# A nanobody against the sheet and helix of ribosomal protein bS6

The binder covers a β-sheet face of bS6, a protein of the bacterial small ribosomal subunit. Valine, leucine and isoleucine side chains form a nonpolar patch there, bordered by aromatic and charged residues. The nanobody lays CDR2 and part of its framework across the sheet, while CDR3 reaches a neighbouring, more polar helix.

Target sequence: MKTKTTKATKTVKISKEIKTAETKPVVGVAHQYELVVVYPSSENELGAEKLISEKCKKRSLKVVSVDKWGTKTMAYEIKKQSRGYYLKLVIEGAAEAVQLLEKDLQMDDTMLRFLLIRI

Starting nanobody: EVQLLESGGGEVQPGGSLRLSCAASGFTISGDSVHWYRQAPGKQREWVSTIFDDVFKFYASSVKGRFTISRDNAKNTLYLQMSSLRAEDTAVYYCAKRTWDKESGNRVHYWGQGTLVTVKP

In silico complex, binder last:
């Protein structure tokens, strides 16, 4: 029987704690991160930057800066490629949003490699 | 299995230098990003430096200009050259590898046992 789940926990502290008149989104503390992404060298400069910027925007992460490092030989072959197009970004947002972005990057089949560091 | 073994810690006077080493096994450090962290007594472990793709080196602001990260791919070994050491650099230093755990969907850090650096005041 599942009647235990919903009622007792909900009603108790209600009367005085209903302050939803001020609707503030709960926002985690924003931090800055360095993000390096490496895309296949066949991606043009605009295409790669647009792809990563859209991923950041989807997760409500602000792109503070973009530094285009260009096409470079990788230290290790990845997905049968020895060269990649490198972008370094500074992004800002809540740790929870960054964790979601990290999962998005891991699932991106076009991404060769990335690095995320909280600074 | 991934193993990381730090060495090279010791006691040093302010302004002195030390070189830390991290011998890696179970993975190839040239194909990965590898990191140094440190933990001072009573404080949280903090990031110090990262080397990415041999070409890109990153440093915490507190150590930039004083510490240099490097690696020797033939020896599968990561280094941290520390100079101009200060009392606040006293900590246990760890090398680390991050990996993606598909089952949990989270990052997992592999840590060494640490090497103690003491800068005498």
């Amino acid at each position: 029987m599942k009647t235990k789940t919903t009622k007792a926990t909900k009603t108790v502290k209600i009367s005085k704690e209903i302050k939803t008149a001020e609707t503030k989104p709960v926002v985690g503390v924003a931090h800055q991160y360095e993000l390096v992404v490496v895309y296949p060298s066949s991606e043009n400069e605009l295409g790669a930057e647009k792809l990563i910027s859209e991923k950041c925007k989807k997760r409500s992460l602000k792109v503070v800066s973009v530094d285009k490092w260009g096409t470079k030989t990788m230290a290790y072959e990845i997905k049968k490629q020895s060269r990649g197009y490198y972008l370094k970004l500074v992004i800002e947002g809540a740790a929870e949003a960054v964790q979601l972005l990290e999962k998005d990057l891991q699932m991106d089949d076009t991404m060769l490699r990335f690095l995320l560091i909280r600074i | 299995e991934v193993q990381l073994l730090e060495s090279g810690g010791g006691e040093v006077q302010p302004g002195g230098s030390l070189r830390l080493s991290c011998a890696a096994s179970g993975f190839t450090i040239s194909g990965d990003s590898v990191h140094w962290y440190r933990q001072a007594p009573g404080k949280q472990r903090e990031w110090v430096s990262t080397i990415f793709d041999d070409v890109f080196k990153f440093y915490a602001s507190s150590v930039k200009g004083r510490f240099t990260i490097s690696r020797d791919n033939a020896k599968n070994t990561l280094y941290l050259q520390m100079s101009s050491l200060r009392a606040e650099d006293t900590a246990v230093y760890y090398c680390a590898k991050r990996t993606w755990d598909k089952e949990s969907g989270n990052r997992v850090h592999y840590w060494g046992q640490g090497t103690l650096v003491t800068v005498k005041p």

Numbering runs sequentially along each chain and follows no antibody scheme. All structures here are computed, so every effect on binding is a prediction and not a measurement. Each round starts from the incumbent, the best design so far.

## CDR3 at the helix, CDR2 on the sheet

Round 1 makes Gly105→Leu in CDR3, where the glycine only grazes target Lys103. The variant shows essentially unchanged predicted binding, and the starting design stays. The binder shifts, but the leucine merely brushes target Lys103 and Met107, probably burying too little surface to matter.

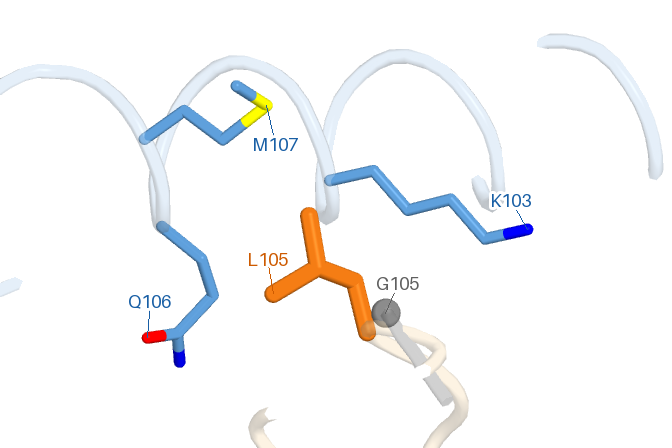
Gly105→Leu near target Lys103, Gln106 and Met107, with the old side chain gray, the new one orange and target residues blue. The close-ups each come from a single predicted structure, whose polar contacts are dashed; some don't hold up in repeat predictions, and the text doesn't count them.

Round 2 pairs Asp53→Ala with Asp54→Tyr in CDR2. Asp53 hydrogen-bonds to target Tyr86 and forms a salt bridge with target Arg113, while Asp54 skims target Ala75. Per the model, binding moves downward, and the pair is dropped. No reliable pose emerges, so lost polar contacts cannot be separated from the tyrosine's added bulk.

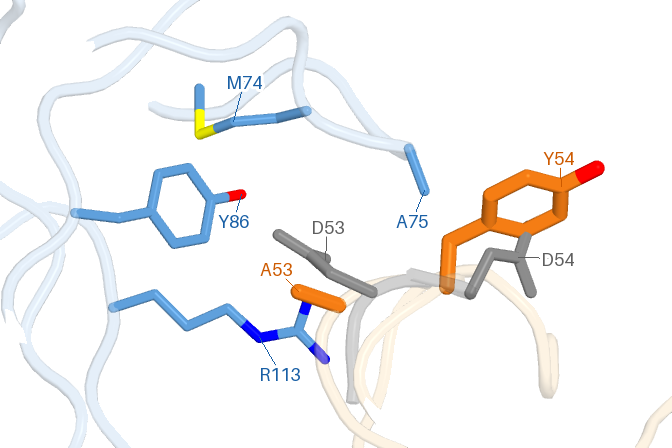
Asp53→Ala and Asp54→Tyr, overlaid on the earlier pose beside target Ala75, Tyr86 and Arg113.

Round 3 tries Phe56→Met, replacing a ring that rests on target Trp69, Lys72 and Tyr86. Once it is made, the predicted interaction is strengthened, and Met56 enters the incumbent.

In a shifted pose, the methionine keeps target Trp69 and Tyr86 and reaches Val36 and Lys88. Target Arg113 trades its salt bridge with binder Asp53 for hydrogen bonds to binder Ser33 and the Phe52 backbone, and framework Trp47 meets target Ile119. A flexible nonpolar chain may let the loop settle more closely than a rigid ring does.

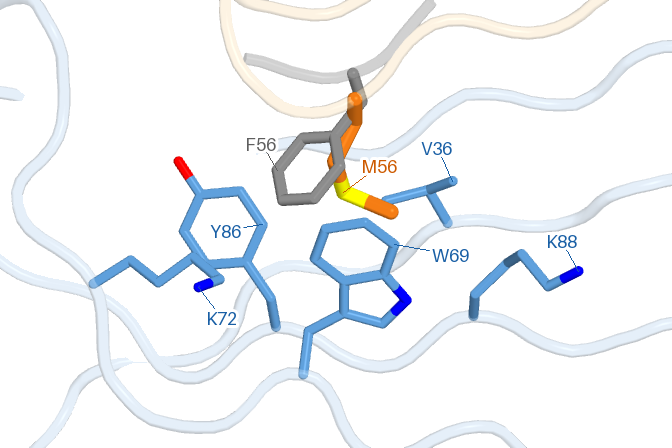
Phe56→Met among target Val36, Trp69, Lys72, Tyr86 and Lys88.

## Aromatic residues on the sheet and helix

Round 4 combines Phe52→Ile and Trp100→Asn. Phe52 covers target Val36, Val38, Tyr86, Arg113 and Leu115, and Trp100 lies along target Glu102, Lys103 and Gln106. With both replacements, the complex is expected to be far less stable, and neither is kept. The model cannot place this variant with confidence. Removing large rings from both loops plausibly costs much packing, though either could be mainly responsible.

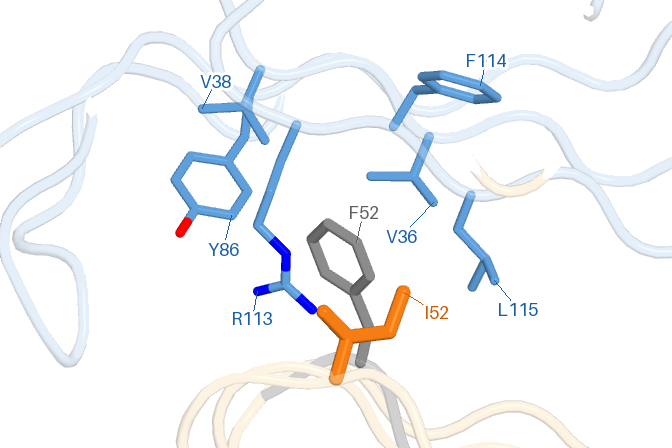
Phe52→Ile, overlaid on the earlier pose with target Val36, Val38, Tyr86, Arg113 and Leu115.

Round 5 changes the same helix-facing tryptophan alone, as Trp100→Tyr. This variant shows better predicted binding and becomes the incumbent.

The tyrosine hydrogen-bonds to target Glu102 and sits against Gln106 and Phe114. Nearby, binder Asn106 gains a hydrogen bond to target Lys103, and binder Arg107 bonds to the backbone of target Leu116, although framework Trp47 leaves target Ile119. Tyrosine seems to suit this junction of helix and sheet by offering a ring for packing and a hydroxyl for the carboxylate.

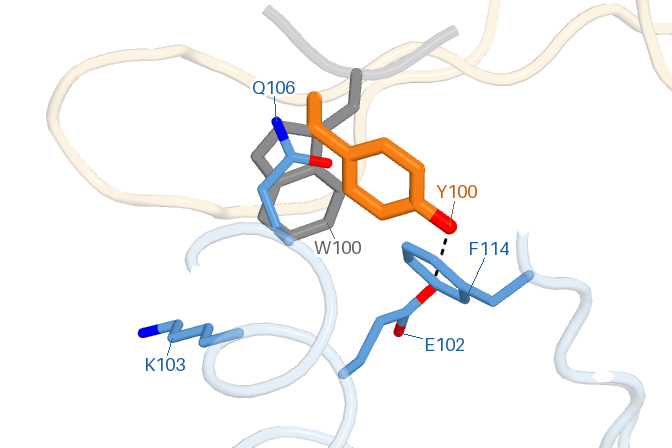
Trp100→Tyr with target Glu102, Lys103, Gln106 and Phe114.

## The flanks of CDR2 and the CDR3 loop

Round 6 brings together Phe58→Leu and Gly105→Leu. Phe58 contacts target Val36, Lys88, Leu115 and Ile117, while Gly105 hardly reaches the helix. Modelled binding moves upward, and both replacements carry forward.

The binder repositions, leaving Leu58 against target Val36. Leu105 now lies on target Lys103, Gln106 and Met107, and its backbone hydrogen-bonds to that glutamine. Binder His35 and Trp47 pick up target Leu115 and Ile119, respectively, while binder Arg107 loses its bond to the target backbone. Gly105→Leu alone is neutral in the starting design, so its fit here may depend on Leu58 or on the earlier replacements.

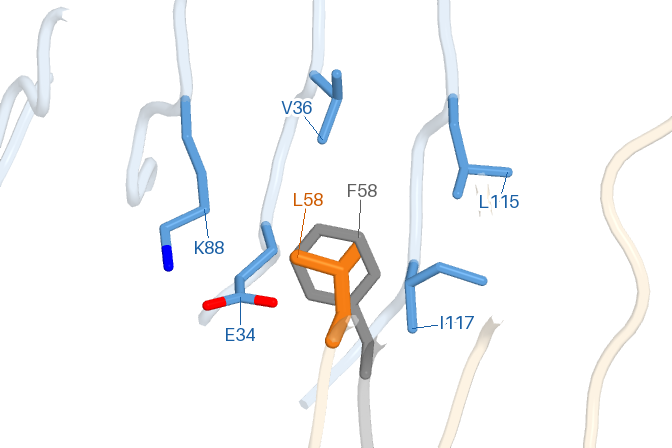
Phe58→Leu with target Glu34, Val36, Lys88, Leu115 and Ile117.

Round 7 makes Leu105→Pro at that contact with the helix. The computed interaction is severely undermined, so leucine stays. Proline only skims target Gln106, the pose moves, and hydrogen bonds from binder Tyr100 and the Phe52 backbone disappear. Proline has less reach, lacks an amide hydrogen and restricts the backbone, any of which could unseat the loop.

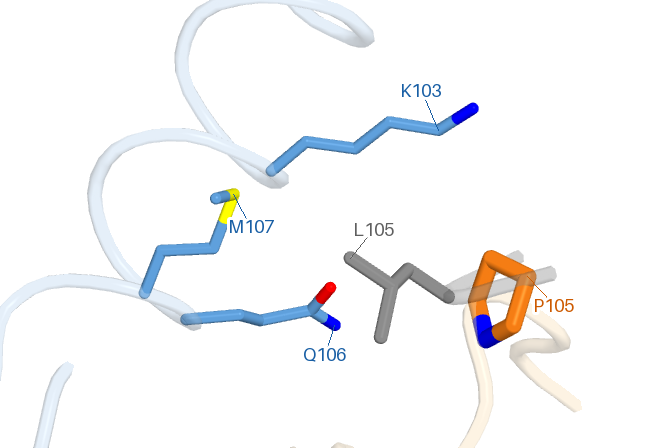
Leu105→Pro beside target Lys103, Gln106 and Met107.

Round 8 tests Val55→Ala, where the valine nestles against target Trp69, Lys72 and Tyr86. Assuming the binder acquires it, the complex is predicted to be much less stable, and valine is retained. There is no dependable pose to inspect, but the valine's methyl groups likely fill space beside the target's rings that alanine cannot.

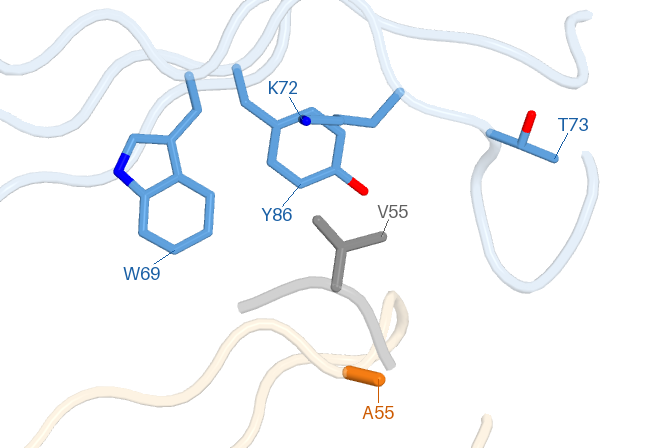
Val55→Ala, overlaid on the earlier pose with target Trp69, Lys72, Thr73 and Tyr86.

Round 9 joins Lys57→Gln to Arg98→Tyr. Lys57 has no lasting contact with the target, and Arg98 hydrogen-bonds to the backbone of target Leu116. The variant shows better computed binding, and both replacements join the incumbent.

Gln57 also finds no partner, and Tyr98 just brushes target Ile117, so direct contacts explain little. Binder Arg107, however, regains its bond to the target Leu116 backbone. Removing a competing arginine may allow this, and less positive charge may suit a lysine-rich target.

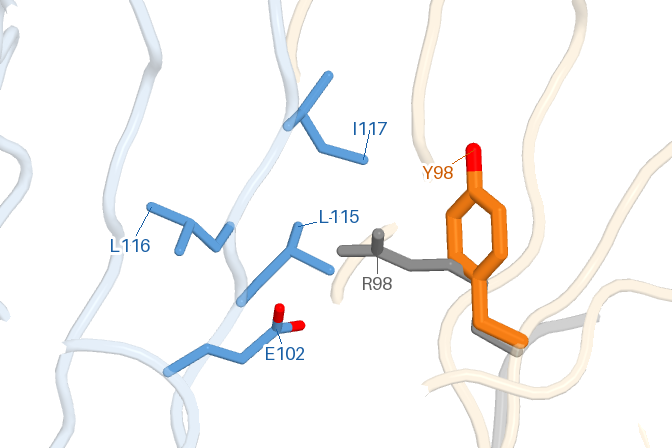
Arg98→Tyr near target Glu102, Leu115, Leu116 and Ile117.

## Around the target's charged residues

Round 10 applies Tyr100→Lys and Leu105→Val to residues that hydrogen-bond to target Glu102 and Gln106, respectively. Per the model, binding declines, and the incumbent stands. Lys100 makes no stable contact despite the nearby glutamate, and in a shifted pose Val105 lies on target Leu116, Ile117 and Arg118. CDR3 appears to lose much of its hold on the helix.

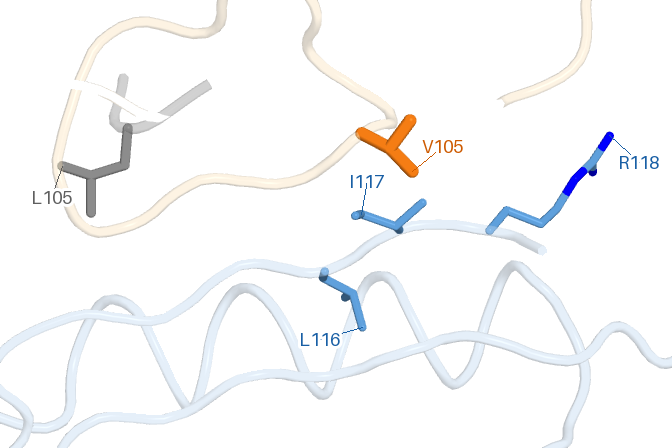
Leu105→Val with target Leu116, Ile117 and Arg118, the old binder overlaid on the new pose.

Round 11 makes Ser30→Leu and Met56→Asp. Ser30, in CDR1, grazes target Tyr76, and Met56 rests on target Val36, Trp69 and Tyr86. Once both are made, the predicted interaction is weakened, and they are set aside. Leu30 finds no steady partner. Asp56 forms a salt bridge with target Lys72 but leaves Val36 and Tyr86, and binder Val55 loses packing too. The new ion pair probably fails to repay the lost nonpolar contact.

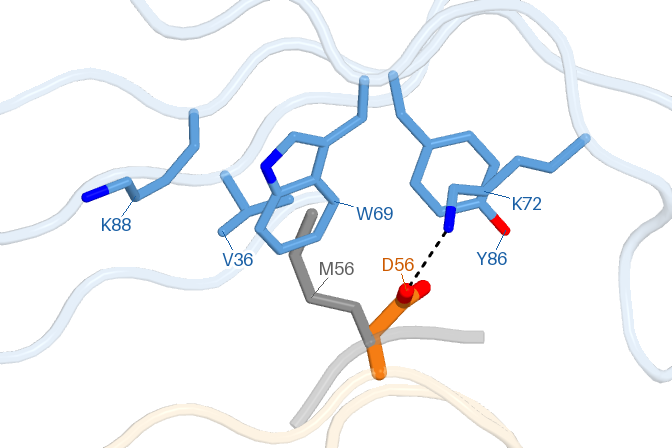
Met56→Asp among target Val36, Trp69, Lys72, Tyr86 and Lys88.

Round 12 introduces Arg107→Trp, where the arginine links target Glu102 and the Leu116 backbone. The complex is expected to be far less stable, so arginine remains. Tryptophan lies against target Glu102 and Phe114 without either polar link. The pose shifts, and binder Tyr100 loses those same partners, although binder Tyr98 now bonds to the glutamate. The indole seems both to forfeit the charge pairing and to displace its neighbour.

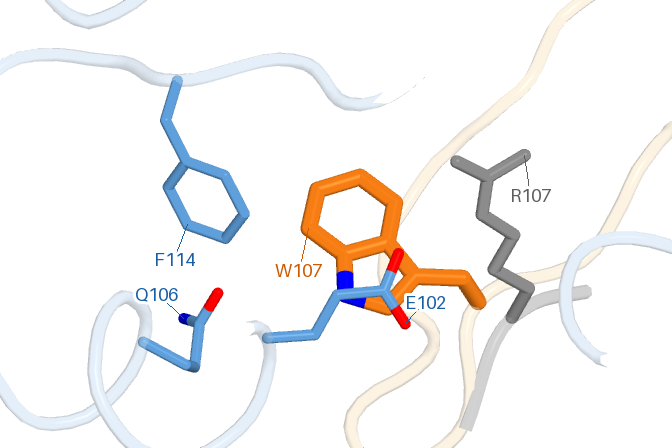
Arg107→Trp with target Glu102, Gln106 and Phe114, the old binder overlaid on the new pose.

## The nonpolar patch and the helix face

Round 13 combines Thr50→Met and Phe52→Tyr. Thr50 lightly touches target Leu115 and Ile117, and Phe52 occupies the patch around target Val36 and Val38. The variant shows much poorer predicted binding and is discarded. Its pose is uncertain. A hydroxyl buried in nonpolar surroundings or crowding by methionine could each account for the result.

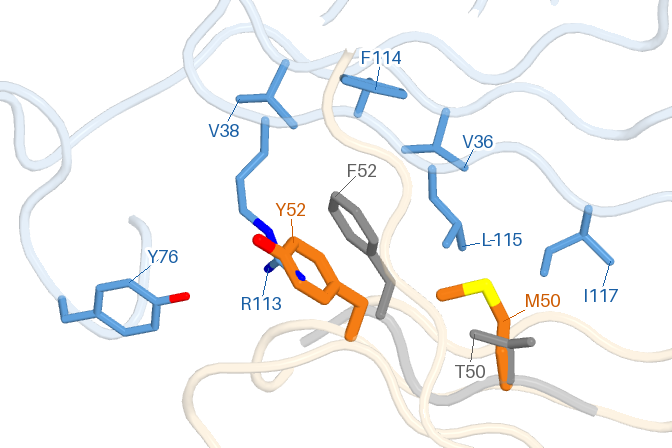
Phe52→Tyr and Thr50→Met, overlaid on the earlier pose with target Val36, Val38, Arg113, Leu115 and Ile117.

Round 14 pairs Leu58→Asn with Tyr100→Gln. Leu58 now sits loosely near target Glu34, Val36, Lys88 and Leu115, while Tyr100 engages target Glu102, Gln106 and Phe114. Modelled binding moves sharply downward, leaving the incumbent in place. Asn58 meets target Glu34, and Gln100 hydrogen-bonds to target Glu102 and Gln106 but misses Phe114. Hydrogen bonding apparently cannot make up for the nonpolar surface removed across these positions.

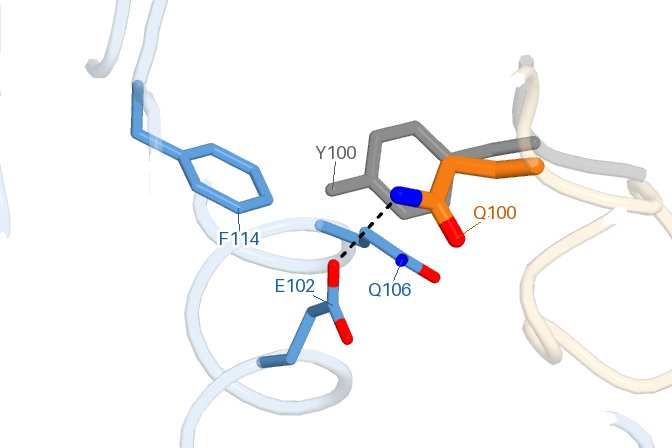
Tyr100→Gln with target Glu102, Gln106 and Phe114, the old binder overlaid on the new pose.

Round 15 repeats Leu105→Pro, now alongside Gln57 and Tyr98, with the leucine still on target Lys103, Gln106 and Met107. The predicted interaction is undermined, plainly though less severely than in round 7, and proline is not kept. It holds only target Lys103 in a shifted pose, and binder Asn106 loses its hydrogen bond. This again suggests that proline fits the helix face poorly.

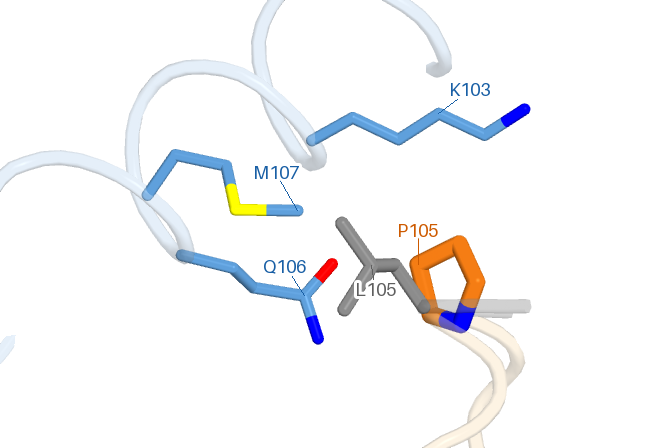
Leu105→Pro with target Lys103, Gln106 and Met107.

## The polar rim and adjoining packing sites

Round 16 makes Asp53→Val and Arg107→Lys. Asp53 hydrogen-bonds to target Tyr86, and Arg107 bridges target Glu102 and Leu116. Assuming both are acquired, the modelled complex will be much less stable, so neither carries forward.

Lys107 keeps the salt bridge but not the backbone bond. Val53 leaves target Tyr86 for Arg113, which loses its hydrogen bonds to binder Ser33 and Phe52. The cost may lie in either polar network, since lysine lacks arginine's spread of donors and valine's side chain cannot hydrogen-bond.

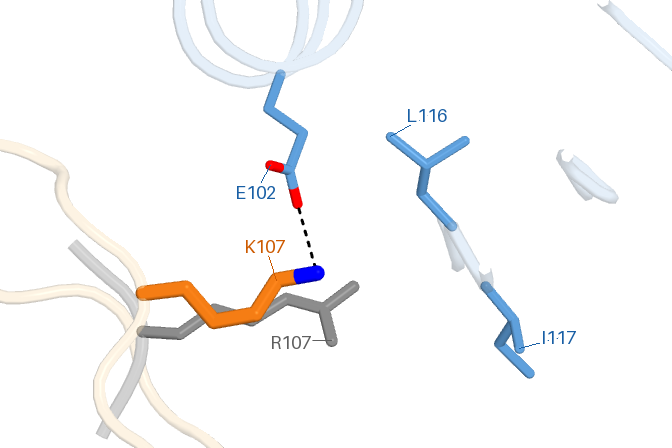
Arg107→Lys beside target Glu102, Leu116 and Ile117.

Round 17 puts Ser30→Trp and Ser33→Tyr into CDR1. Ser30 skims target Tyr76, and Ser33 hydrogen-bonds to target Arg113. The variant shows poorer computed binding, and the serines stay.

Trp30 rests on target Tyr76, while Tyr33 covers target Arg113, Phe114 and Leu115 and bonds to the Phe114 backbone. Yet binder Phe52 loses its backbone bond, and binder Val55 leaves target Trp69. The added bulk may gain its contacts at the expense of CDR2's fit.

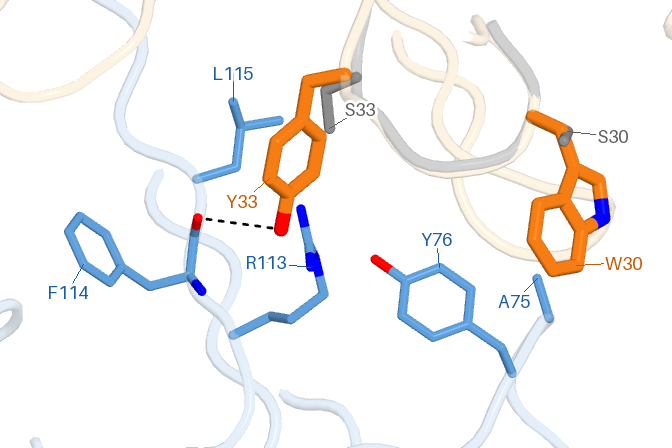
Ser33→Tyr and Ser30→Trp with target Tyr76, Arg113, Phe114 and Leu115, the old binder overlaid on the new pose.

Round 18 tries Asn106→Arg, where the asparagine hydrogen-bonds to target Lys103. Per the model, binding moves neither clearly up nor down, and the incumbent is retained. The arginine has no persistent contact, which suggests that the original bond contributes little.

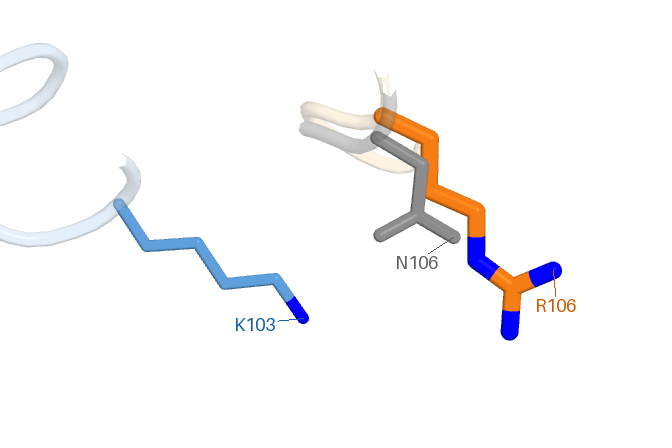
Asn106→Arg near target Lys103.

Round 19 makes Leu58→Phe and Tyr100→Trp, returning both to their starting identities. Leu58 lightly touches the sheet, and Tyr100 bonds to target Glu102 and lies on Phe114. The predicted interaction is greatly weakened, and the pair is rejected.

Phe58 contacts target Val36, Trp69, Lys88 and Leu115, but the pose shifts and binder Asp53 and Val55 lose packing. Trp100 lacks the bond to target Glu102. The larger residues probably disturb how the loops sit, though their shares cannot be separated.

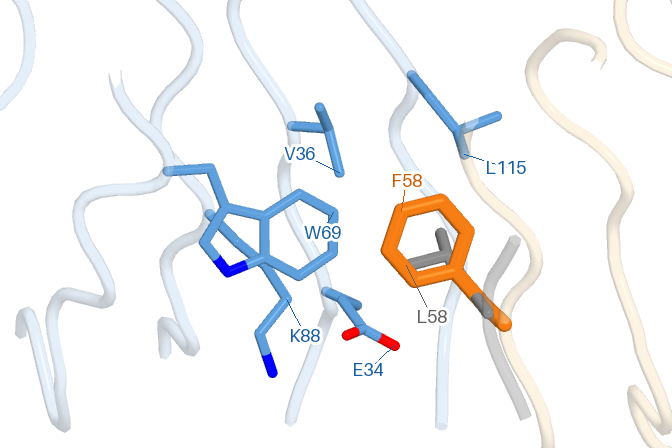
Leu58→Phe with target Glu34, Val36, Trp69, Lys88 and Leu115.

## The whole interface

The best design is the incumbent from round 9, carrying Phe56→Met, Lys57→Gln, Phe58→Leu, Arg98→Tyr, Trp100→Tyr and Gly105→Leu. It is predicted to bind far better than the start, with a confidently modelled interface.

Final nanobody: EVQLLESGGGEVQPGGSLRLSCAASGFTISGDSVHWYRQAPGKQREWVSTIFDDVMQLYASSVKGRFTISRDNAKNTLYLQMSSLRAEDTAVYYCAKYTYDKESLNRVHYWGQGTLVTVKP

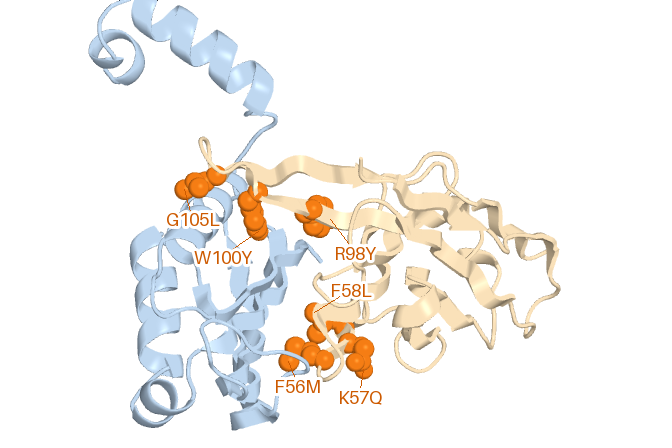
The final complex, with the target pale blue, the binder pale orange and side chains that differ from the start as orange spheres.

On the sheet, the predictions favor closely fitted nonpolar side chains. Binder Phe52 covers target Val36, Val38 and Leu115, binder Val55 and Met56 meet target Trp69 and Tyr86, and binder His35 and Trp47 lie over target Ile117. Small polar residues line this patch, with binder Ser33 bonding to target Arg113 and binder Asp53 to target Tyr86.

At the helix, they favor packing combined with specific hydrogen bonds: tyrosine at binder position 100, leucine at 105, and an arginine at 107 that reaches both target Glu102 and the Leu116 backbone. Binder position 106 appears more tolerant. The binder's Gln57, Leu58, Tyr98 and Leu105 arrive in pairs, so their individual shares of the gains remain uncertain.

The predictions argue against proline at binder position 105, alanine at 55 and tryptophan at 107. Less directly, paired replacements count against altering Phe52, placing a charge at 56 or 100, and enlarging the CDR1 serines. On this target, a new contact is not expected to help if it loosens CDR2 from the sheet or CDR3 from the helix.